# Substitutions in an antibody Fv against an acyl carrier protein

The target is an acyl carrier protein from Bacteroidota: MDNKKLKETIISVVEDFFEDELEIEFDKSVTDCKLFGGDGPLDSMSLVTLLVNLEEVIEDEFNISLVLANEKAMSRRTSPFSRLNYLIDFILEEIQNSNEK

The starting Fv, with heavy (HC) and light (LC) chains each numbered sequentially, is: VH: QVQLLESGGKLVKPGGSLRLSCAASGFTFSDYNMIWIRQAPGKGLEWISYIKKDGSKKIYADSLMGRFTISRDNAKNSLYLQMNSLRTEDTAVYYCARIDKEPISPYYSALVLDHWGQGTLVTVSS VL: DIVMTQSPLSLPVTPGEPASISCRSSQSVDVTDTLTQLEWYLQKPGQSPQLLIYLASNRFSGVPDRFSGSGSGTDFTLKISRVEAEDAGVYYCMQRLQGPYTFGGGTKVEIK

Backbone model:
């Protein structure tokens, strides 16, 4: 698995989502940007949509089936979706866990 | 200075075709998404079409019914609108505008129409 | 299509007095709980439109602080605290929630 290519793909999906669905642009050189919660631009509905888009693109490009939009991950405690870098780390972890089964 | 200059507007007969141009200068044209907007005489503004900076995505107002095509040539710093099957209701001043970003936090920016051209008049009349 | 309705259609104002323009959308233009895709433009006589307000309430660079925008959901207001002669023109709201992007019909501000 090429983690650099995966990270670039995740960032591209988030970038396209922000531009196409929200009419905003984020600075893709800043991976600690806020996403969900607090003053971040995503609400629960837009977060779920983004996660589904990520699942689809990752399956199409890497042939890996993931379920990111689940009730456990949607917990409001220390959410992996609050910042871009947390989201990237969460997806990498979920891929490793999926491969180990 | 950012400048957008529309050209090609003229009198055409119904059913005719016309190509409008928008010449960009003072900025890196290939970094910006672009739109066309029109205004019929004495009327309000109507959004027409959008094109992504790399040309990969184009969106049109439904009212055009497939008669117009937006395109760009980034090497020539030019935006185009090909108008076919023109009707009298297409009579308007046509503006090009660029979409730029306005920072709203340290992390992201709003996409806004920050510069408009001066417009070019298209008249469709028998 | 999202219909944008402005009122009044015409607004004569004495210089130095406040002005208030209403814009209503046929459906919410909140793209998320924190983002509202509503813009205000001014078209001065003989000129192309210019951006005043974005995301319902943010002033564009160089726009005087006498202009302020407010509202969310379907109901929006542009206020000019003290109208000046140079503020004459037609004001438009526009939604950018989704294509086709649509403008209000305009409010003509006239200086008496």
């Amino acid at each position: 698995m090429d983690n650099k290519k995966l990270k670039e793909t995740i960032i591209s999906v988030v970038e396209d989502f922000f531009e196409d669905e929200l009419e905003i642009e984020f600075d893709k050189s800043v991976t600690d940007c806020k996403l969900f919660g607090g003053d971040g631009p995503l609400d629960s509905m837009s977060l779920v949509t983004l996660l589904v888009n990520l699942e689809e693109v990752i399956e199409d490009e890497f042939n890996i089936s993931l379920v990111l939009a689940n009730e456990k991950a949607m917990s409001r405690r220390t959410s992996p979706f609050s910042r871009l870098n947390y989201l990237i780390d969460f997806i990498l972890e979920e891929i490793q866990n999926s491969n180990e089964k | 200075q950012v400048q957008l200059l529309e050209s090609g507007g003229k009198l055409v007969k119904p059913g005719g075709s016309l190509r409008l141009s928008c010449a960009a200068s003072g900025f890196t044209f290939s970094d910006y998404n672009m739109i066309w907007i029109r205004q019929a005489p004495g009327k309000g503004l109507e959004w027409i079409s959008y094109i992504k900076k790399d040309g990969s995505k184009k969106i049109y107002a439904d009212s055009l019914m497939g008669r117009f095509t937006i395109s760009r040539d980034n090497a020539k710093n030019s935006l185009y609108l090909q108008m076919n099957s023109l009707r009298t209701e297409d009579t308007a001043v046509y503006y090009c505008a660029r979409i730029d970003k306005e920072p709203i936090s340290p992390y992201y920016s709003a996409l806004v129409l920050d510069h408009w051209g001066q417009g070019t008049l298209v008249t469709v009349s028998s | 299509d999202i219909v944008m309705t402005q009122s009044p259609l015409s607004l004569p104002v004495t210089p130095g007095e406040p002005a208030s323009i209403s814009c209503r959308s046929s459906q919410s233009v909140d793209v998320t709980d924190t983002l509202t895709q509503l813009e205000w433009y001014l078209q001065k006589p003989g000129q192309s439109p210019q951006l005043l307000i974005y995301l319902a309430s943010n002033r564009f660079s160089g726009v005087p602080d006498r202009f302020s925008g407010s509202g969310s959901g379907t109901d929006f207001t542009l206020k000019i605290s003290r109208v000046e002669a140079e503020d004459a023109g037609v004001y438009y709201c526009m939604q950018r929630l989704q294509g086709p992007y649509t403008f209000g019909g305009g409010t003509k501000v006239e200086i008496k």

All structures and binding outcomes here are computer predictions, not measurements.

## Round 1: HC S109N + HC A110M + HC L111N + LC D33E

Do these substitutions leave the binder's affinity intact? No, predicted affinity drops sharply, and the starting design remains the reference.

In CDR-H3, HC S109 and HC L111 pair backbone to backbone with target E25 and E23, while HC A110 makes little contact. LC D33 lies against target D43. The variant has no reliable placement. Making HC L111 polar may spoil its packing on target E19, E23 and I24, but the four effects cannot be separated.

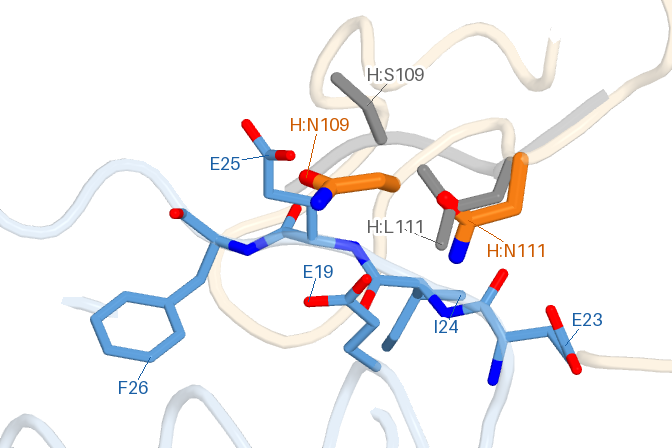
HC L111N and HC S109N are overlaid near target E19, E23, I24 and E25, with old side chains gray, new ones orange and target residues blue. Only one of the repeated predictions is pictured each time, with dashes for its possible hydrogen bonds; the text follows the consensus of the predictions, so the two can differ.

## Round 2: LC L35M

Is it true that LC L35M would boost affinity? No, predicted affinity goes down.

This CDR-L1 leucine rests on target L22 and I24, whereas methionine keeps only I24. Nearby, LC T32 and LC D33 lose their hydrogen bonds to target P41 and D43. The branched leucine may seat the loop better than flexible methionine does.

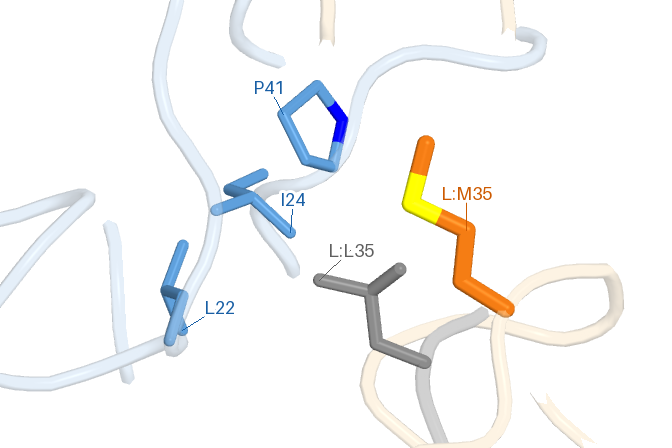
LC L35M is shown beside target L22, I24 and P41.

## Round 3: HC Y108D

What does HC Y108D do to target engagement? Engagement is predicted to be much weaker.

The tyrosine lies on a hydrophobic patch formed by target I24, F26 and P41. With aspartate, no dependable complex emerges. A short, charged side chain probably covers this patch poorly, especially on an already acidic surface.

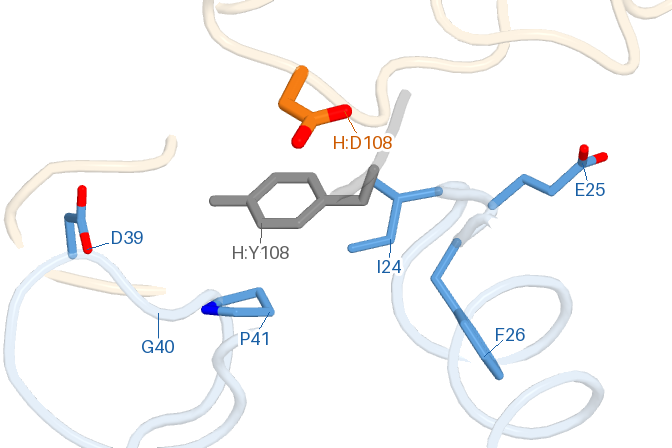
HC Y108D is overlaid near target I24, F26 and P41.

## Round 4: HC L111V

Does affinity survive HC L111V intact? No, modelled affinity drops.

Valine keeps the backbone hydrogen bond and packing with target E23, but loses leucine's contacts with target E19 and I24. Both side chains are hydrophobic, so the missing property appears to be reach.

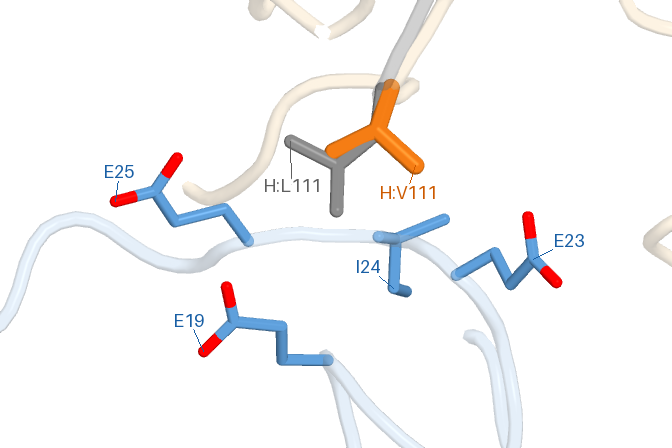
HC L111V is shown with target E19, E23, I24 and E25.

## Round 5: HC Y108L

Would HC Y108L boost affinity for the target? Yes, predicted affinity goes up, and this variant becomes the reference.

Leucine retains tyrosine's contacts with target I24, F26 and P41 and adds target F18. Next door, HC Y107 gains packing on target F26 and a hydrogen bond to the backbone of target K34. Losses include the salt bridge from HC K52 to target D16. A better fit to the hydrophobic patch plausibly outweighs them, with no aromatic ring required.

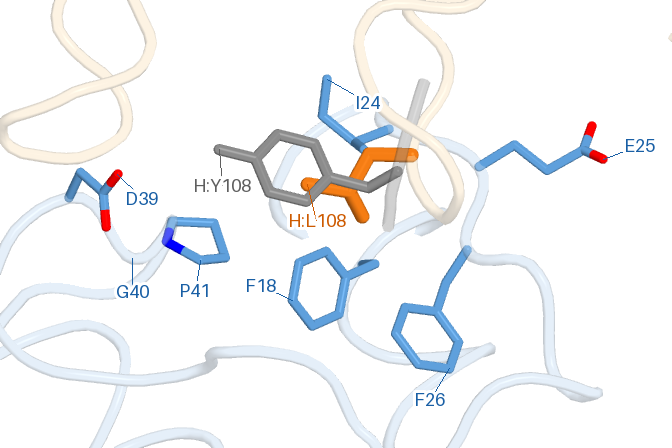
HC Y108L is shown among target F18, I24, F26 and P41.

## Round 6: HC Y107F

What is the consequence of HC Y107F for engagement? Weaker engagement is expected.

Phenylalanine preserves the backbone pairing with target D27 and the packing on target V30 and C33. Lacking the hydroxyl, it loses the hydrogen bond to target K34, and contact with target F26 also goes. That polar attachment may help hold the loop in place.

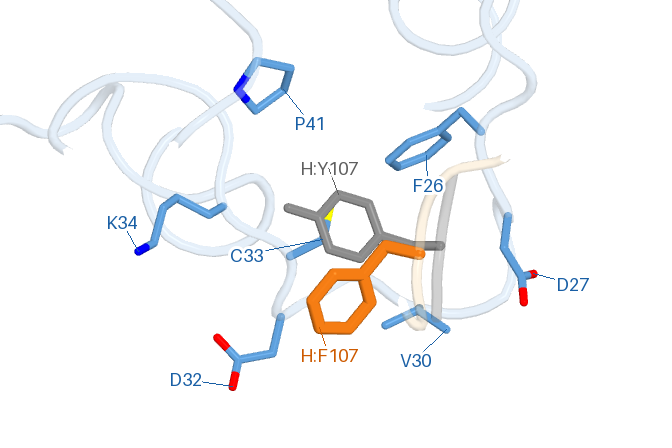
HC Y107F is shown with target F26, D27, V30, C33 and K34.

## Round 7: HC K101H + HC A110E + HC L111H + LC T34Y

Does this combination preserve affinity? No, computed affinity falls steeply.

In the reference, HC K101 forms a salt bridge with target E25, HC L111 rests on target E23 and I24, and LC T34 hydrogen-bonds to the backbone of target G40. The variant cannot be placed with confidence. Trading lysine for mostly neutral histidine and adding glutamate probably suit this acidic site poorly, though either of the other substitutions could also be responsible.

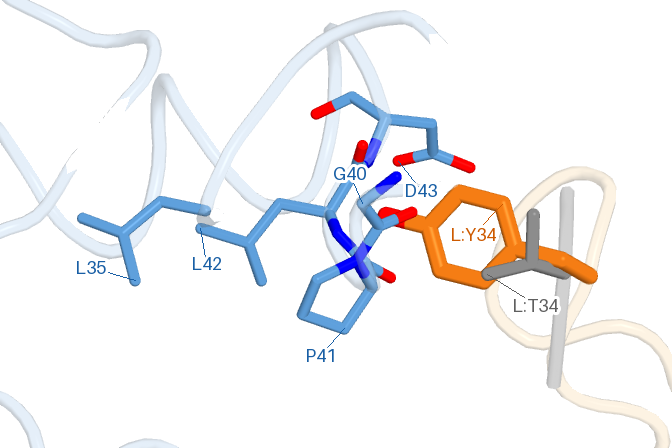
LC T34Y is overlaid near target G40, P41, L42 and D43.

## Round 8: HC Y32H + HC K101R + HC Y107N + LC Q37L

Is it true that these substitutions would raise affinity? Yes, predicted affinity rises, and all four join HC Y108L in the reference.

HC R101 preserves the salt bridge to target E25. HC N107 gives up the ring's packing but keeps the backbone pairing with target D27, and hydrogen-bonds to the backbone of target D32 instead of K34. LC L37 replaces glutamine's hydrogen bonds to target L22 and E23 with packing on E23. HC position 32 has no steady contact before or after.

Elsewhere, HC K52 regains target D16 and HC L111 regains target E19. No single substitution can take the credit, although the result fits the idea that HC position 107 benefits from a hydrogen-bonding side chain.

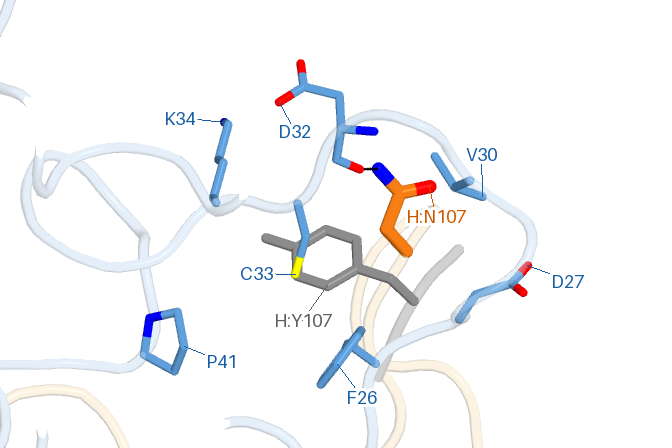
HC Y107N is shown with target D27, V30, D32, C33 and K34.

## Round 9: LC R96H

How does LC R96H affect engagement? The prediction is far weaker engagement.

This CDR-L3 arginine forms a salt bridge with target E23, and replacing it alone leaves no convincing binding arrangement. Histidine is shorter and mostly uncharged, so it probably cannot maintain that pairing.

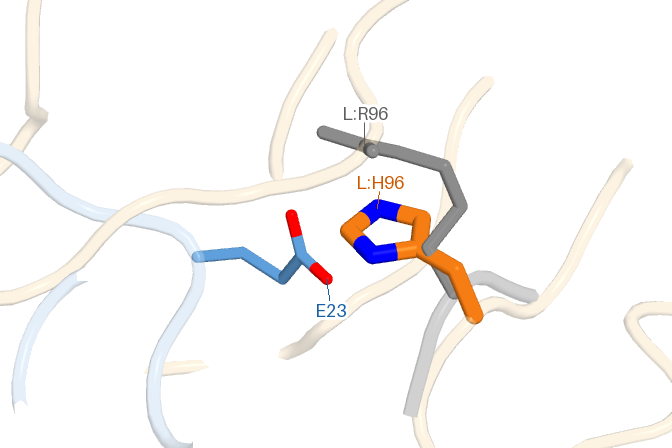
LC R96H is overlaid beside target E23.

## Round 10: HC N33H

Does HC N33H leave affinity intact? Yes, predicted affinity is about the same, and the reference keeps its asparagine.

In CDR-H1, HC N33 hydrogen-bonds to target E19, which histidine only grazes. That bond seems to contribute little overall.

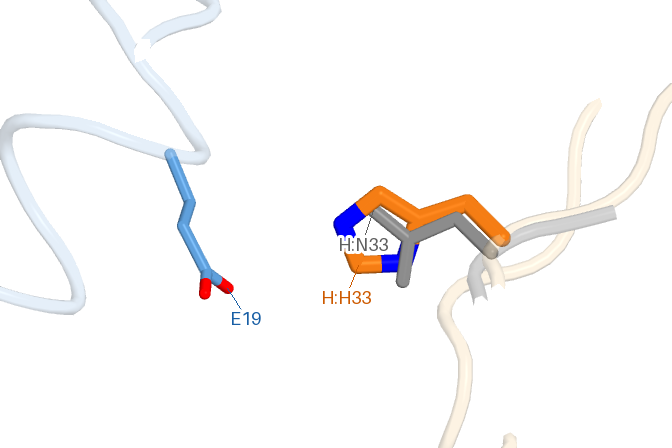
HC N33H is shown beside target E19.

## Round 11: HC N33H + HC K53R + HC E102T

Would this trio boost affinity? No, modelled affinity stays roughly level, and none is carried forward.

HC H33 again loses the hydrogen bond to target E19. HC R53 forms salt bridges with target E15 and E19, which lysine only brushed, while HC position 102 has no lasting contact either way. The new bridges bring no evident gain, perhaps because charged groups must give up favorable interactions with water to pair.

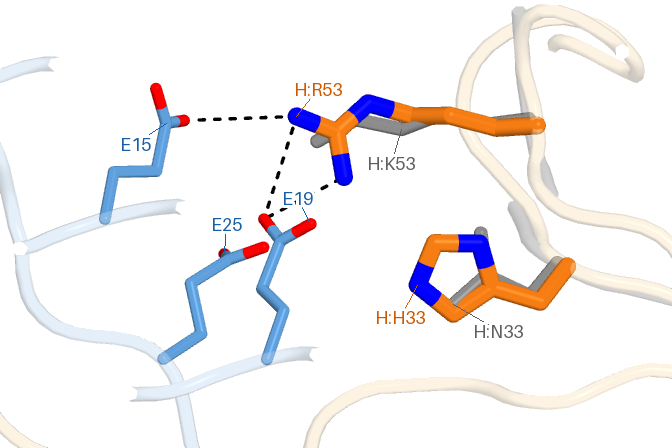
HC K53R and HC N33H are shown with target E15, E19 and E25.

## Round 12: HC S109V + HC L111R + LC L35F

What follows for engagement from these substitutions? It is predicted to weaken greatly.

In the reference, HC S109 and HC L111 pair with the target backbone at E25 and E23, and LC L35 touches target I24 and P41. The variant yields no trustworthy structure. Arginine may seem suited to an acidic target, but here it replaces a leucine lying against hydrophobic target I24. The added bulk at the other two positions could also interfere.

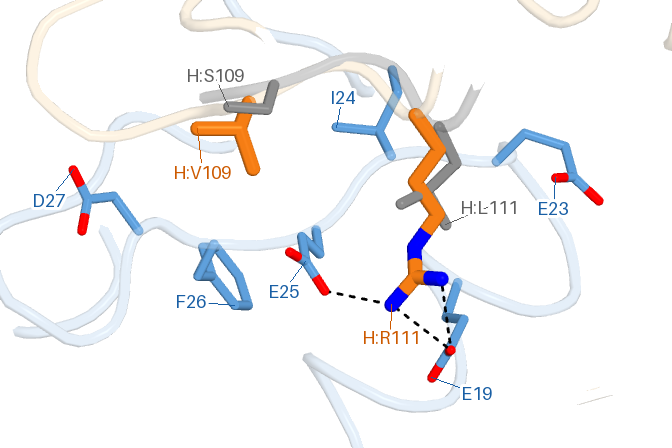
HC L111R and HC S109V are shown with target E19, E23, I24 and E25.

## Round 13: HC I104D + LC T34V + LC L37F + LC Y101M

Is affinity intact after these substitutions? No, predicted affinity drops a long way.

The variant's position on the target is uncertain, so any explanation rests on the old contacts. Valine and methionine lack the hydroxyls that let LC T34 and LC Y101 hydrogen-bond to target G40 and E23. LC F37 might crowd target E23, and HC D104 adds negative charge where isoleucine skimmed target I24. Any of these could contribute.

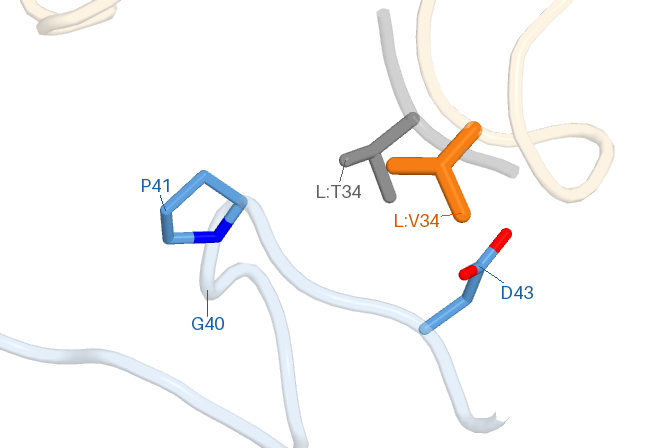
LC T34V is overlaid near target G40, P41 and D43.

## Round 14: HC R101H + HC A110M + HC L111E

Is it true that this set would improve affinity? No, computed affinity is far lower.

The modelled binder shifts to another site. HC H101 hydrogen-bonds to target E59, HC M110 touches target N63, and HC E111 contacts both, with its charge close to the like charge of E59. Losing the arginine that paired with target E25 and the leucine that covered target I24 plausibly undermines the original site.

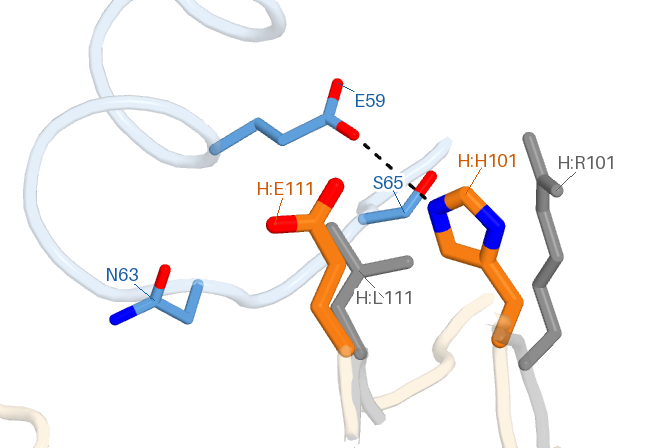
HC L111E and HC R101H are shown in an overlay with target E59, N63 and S65.

## Round 15: HC N33G + HC K57F + HC L111F

What do these substitutions mean for engagement? Much weaker engagement is predicted.

The binder relocates again, with HC F111 against target E59, N63, I64 and S65, HC F57 on target D60, and HC G33 making no stable contact. HC N33 tolerated histidine and HC K57 scarcely reached target D20, so suspicion falls on the bulky ring at HC position 111, though it is not tested alone. Extensive new packing need not mean a better design.

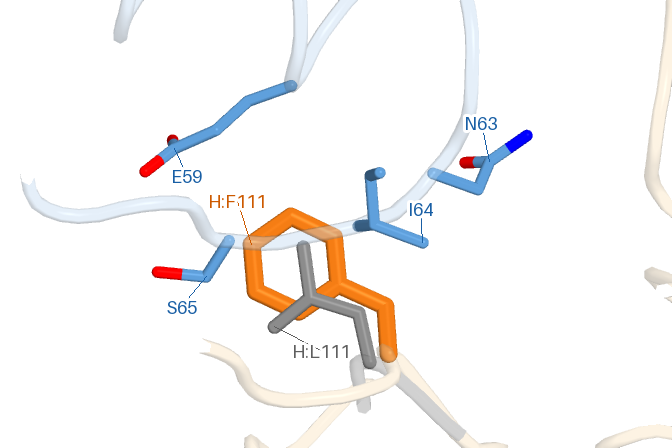
HC L111F is shown in an overlay with target E59, N63, I64 and S65.

## Round 16: HC K58I + LC V31A + LC L37I

Does this combination leave affinity unchanged? No, predicted affinity actually increases, and all three enter the reference.

LC A31 still touches target L22, LC I37 still touches target E23, and HC position 58 has no steady contact in either form. LC T32 gains packing on target L22, while LC T34 loses its hydrogen bond to target G40. CDR-L1 may settle more comfortably, but the contacts do not clearly explain the gain.

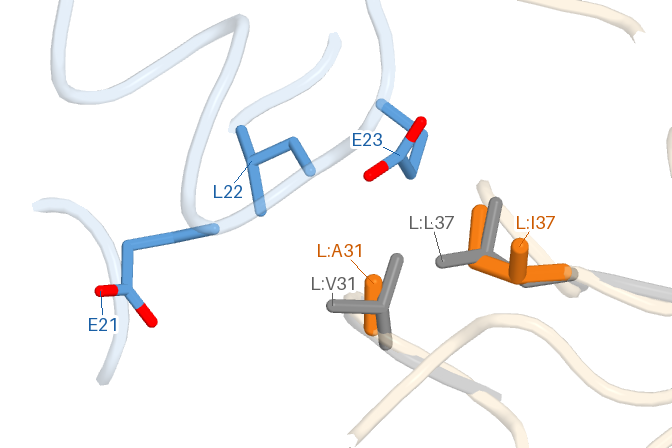
LC V31A and LC L37I are shown with target E21, L22 and E23.

## Round 17: HC K52H + HC S109T + LC I37R

Would these substitutions boost affinity? No, predicted affinity goes down sharply, and the reference stands.

Beforehand, HC K52 forms salt bridges with target D16 and D20, HC S109 pairs with target E25, and LC I37 rests on target E23. Afterwards, no well-defined complex appears. Histidine probably forfeits the bridges, threonine may crowd the backbone pairing, and arginine may be too long for its site.

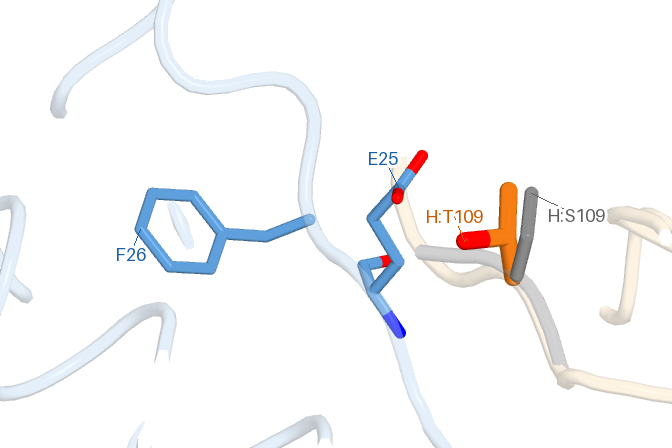
HC S109T is overlaid near target E25 and F26.

## What this target wants from a binder

The best design overall comes from round 16 and is predicted to bind far better than the start. It carries HC Y32H + HC K58I + HC K101R + HC Y107N + HC Y108L + LC V31A + LC Q37I.

Its sequence is: VH: QVQLLESGGKLVKPGGSLRLSCAASGFTFSDHNMIWIRQAPGKGLEWISYIKKDGSKIIYADSLMGRFTISRDNAKNSLYLQMNSLRTEDTAVYYCARIDREPISPNLSALVLDHWGQGTLVTVSS VL: DIVMTQSPLSLPVTPGEPASISCRSSQSVDATDTLTILEWYLQKPGQSPQLLIYLASNRFSGVPDRFSGSGSGTDFTLKISRVEAEDAGVYYCMQRLQGPYTFGGGTKVEIK

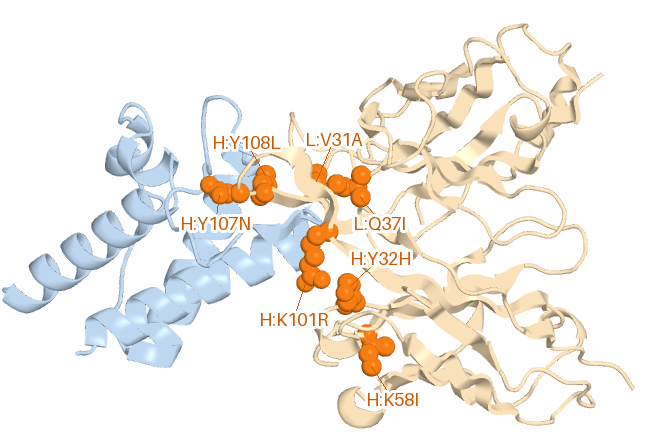
The whole final complex is shown with the target pale blue, the binder pale orange and side chains that differ from the start as orange spheres.

The predictions favor a CDR-H3 whose backbone pairs with target D27, E25 and E23 through HC positions 107, 109 and 111. Leucine is preferred at HC 108, against target F18, I24, F26 and P41, and at HC 111, reaching target E19 and I24. HC 107 appears to suit a hydrogen-bonding side chain. Serine is the safest choice at HC 109, although its replacements were tried only in combinations.

Around this core, the predictions favor positive charges facing the target's acids: LC R96 at target E23 has the clearest support, alongside HC R101 at target E25 and HC K52 at target D16 and D20. In CDR-L1, the favored design sets aliphatic LC A31, LC L35 and LC I37 against target L22 to I24, while LC T32 and LC D33 hydrogen-bond to target P41 and D43.

The predictions argue against aspartate at HC 108, valine at HC 111, phenylalanine at HC 107, methionine at LC 35 and histidine at LC 96. Every combination placing a polar, charged or aromatic residue at HC 111 also fares far worse, so that leucine is best kept.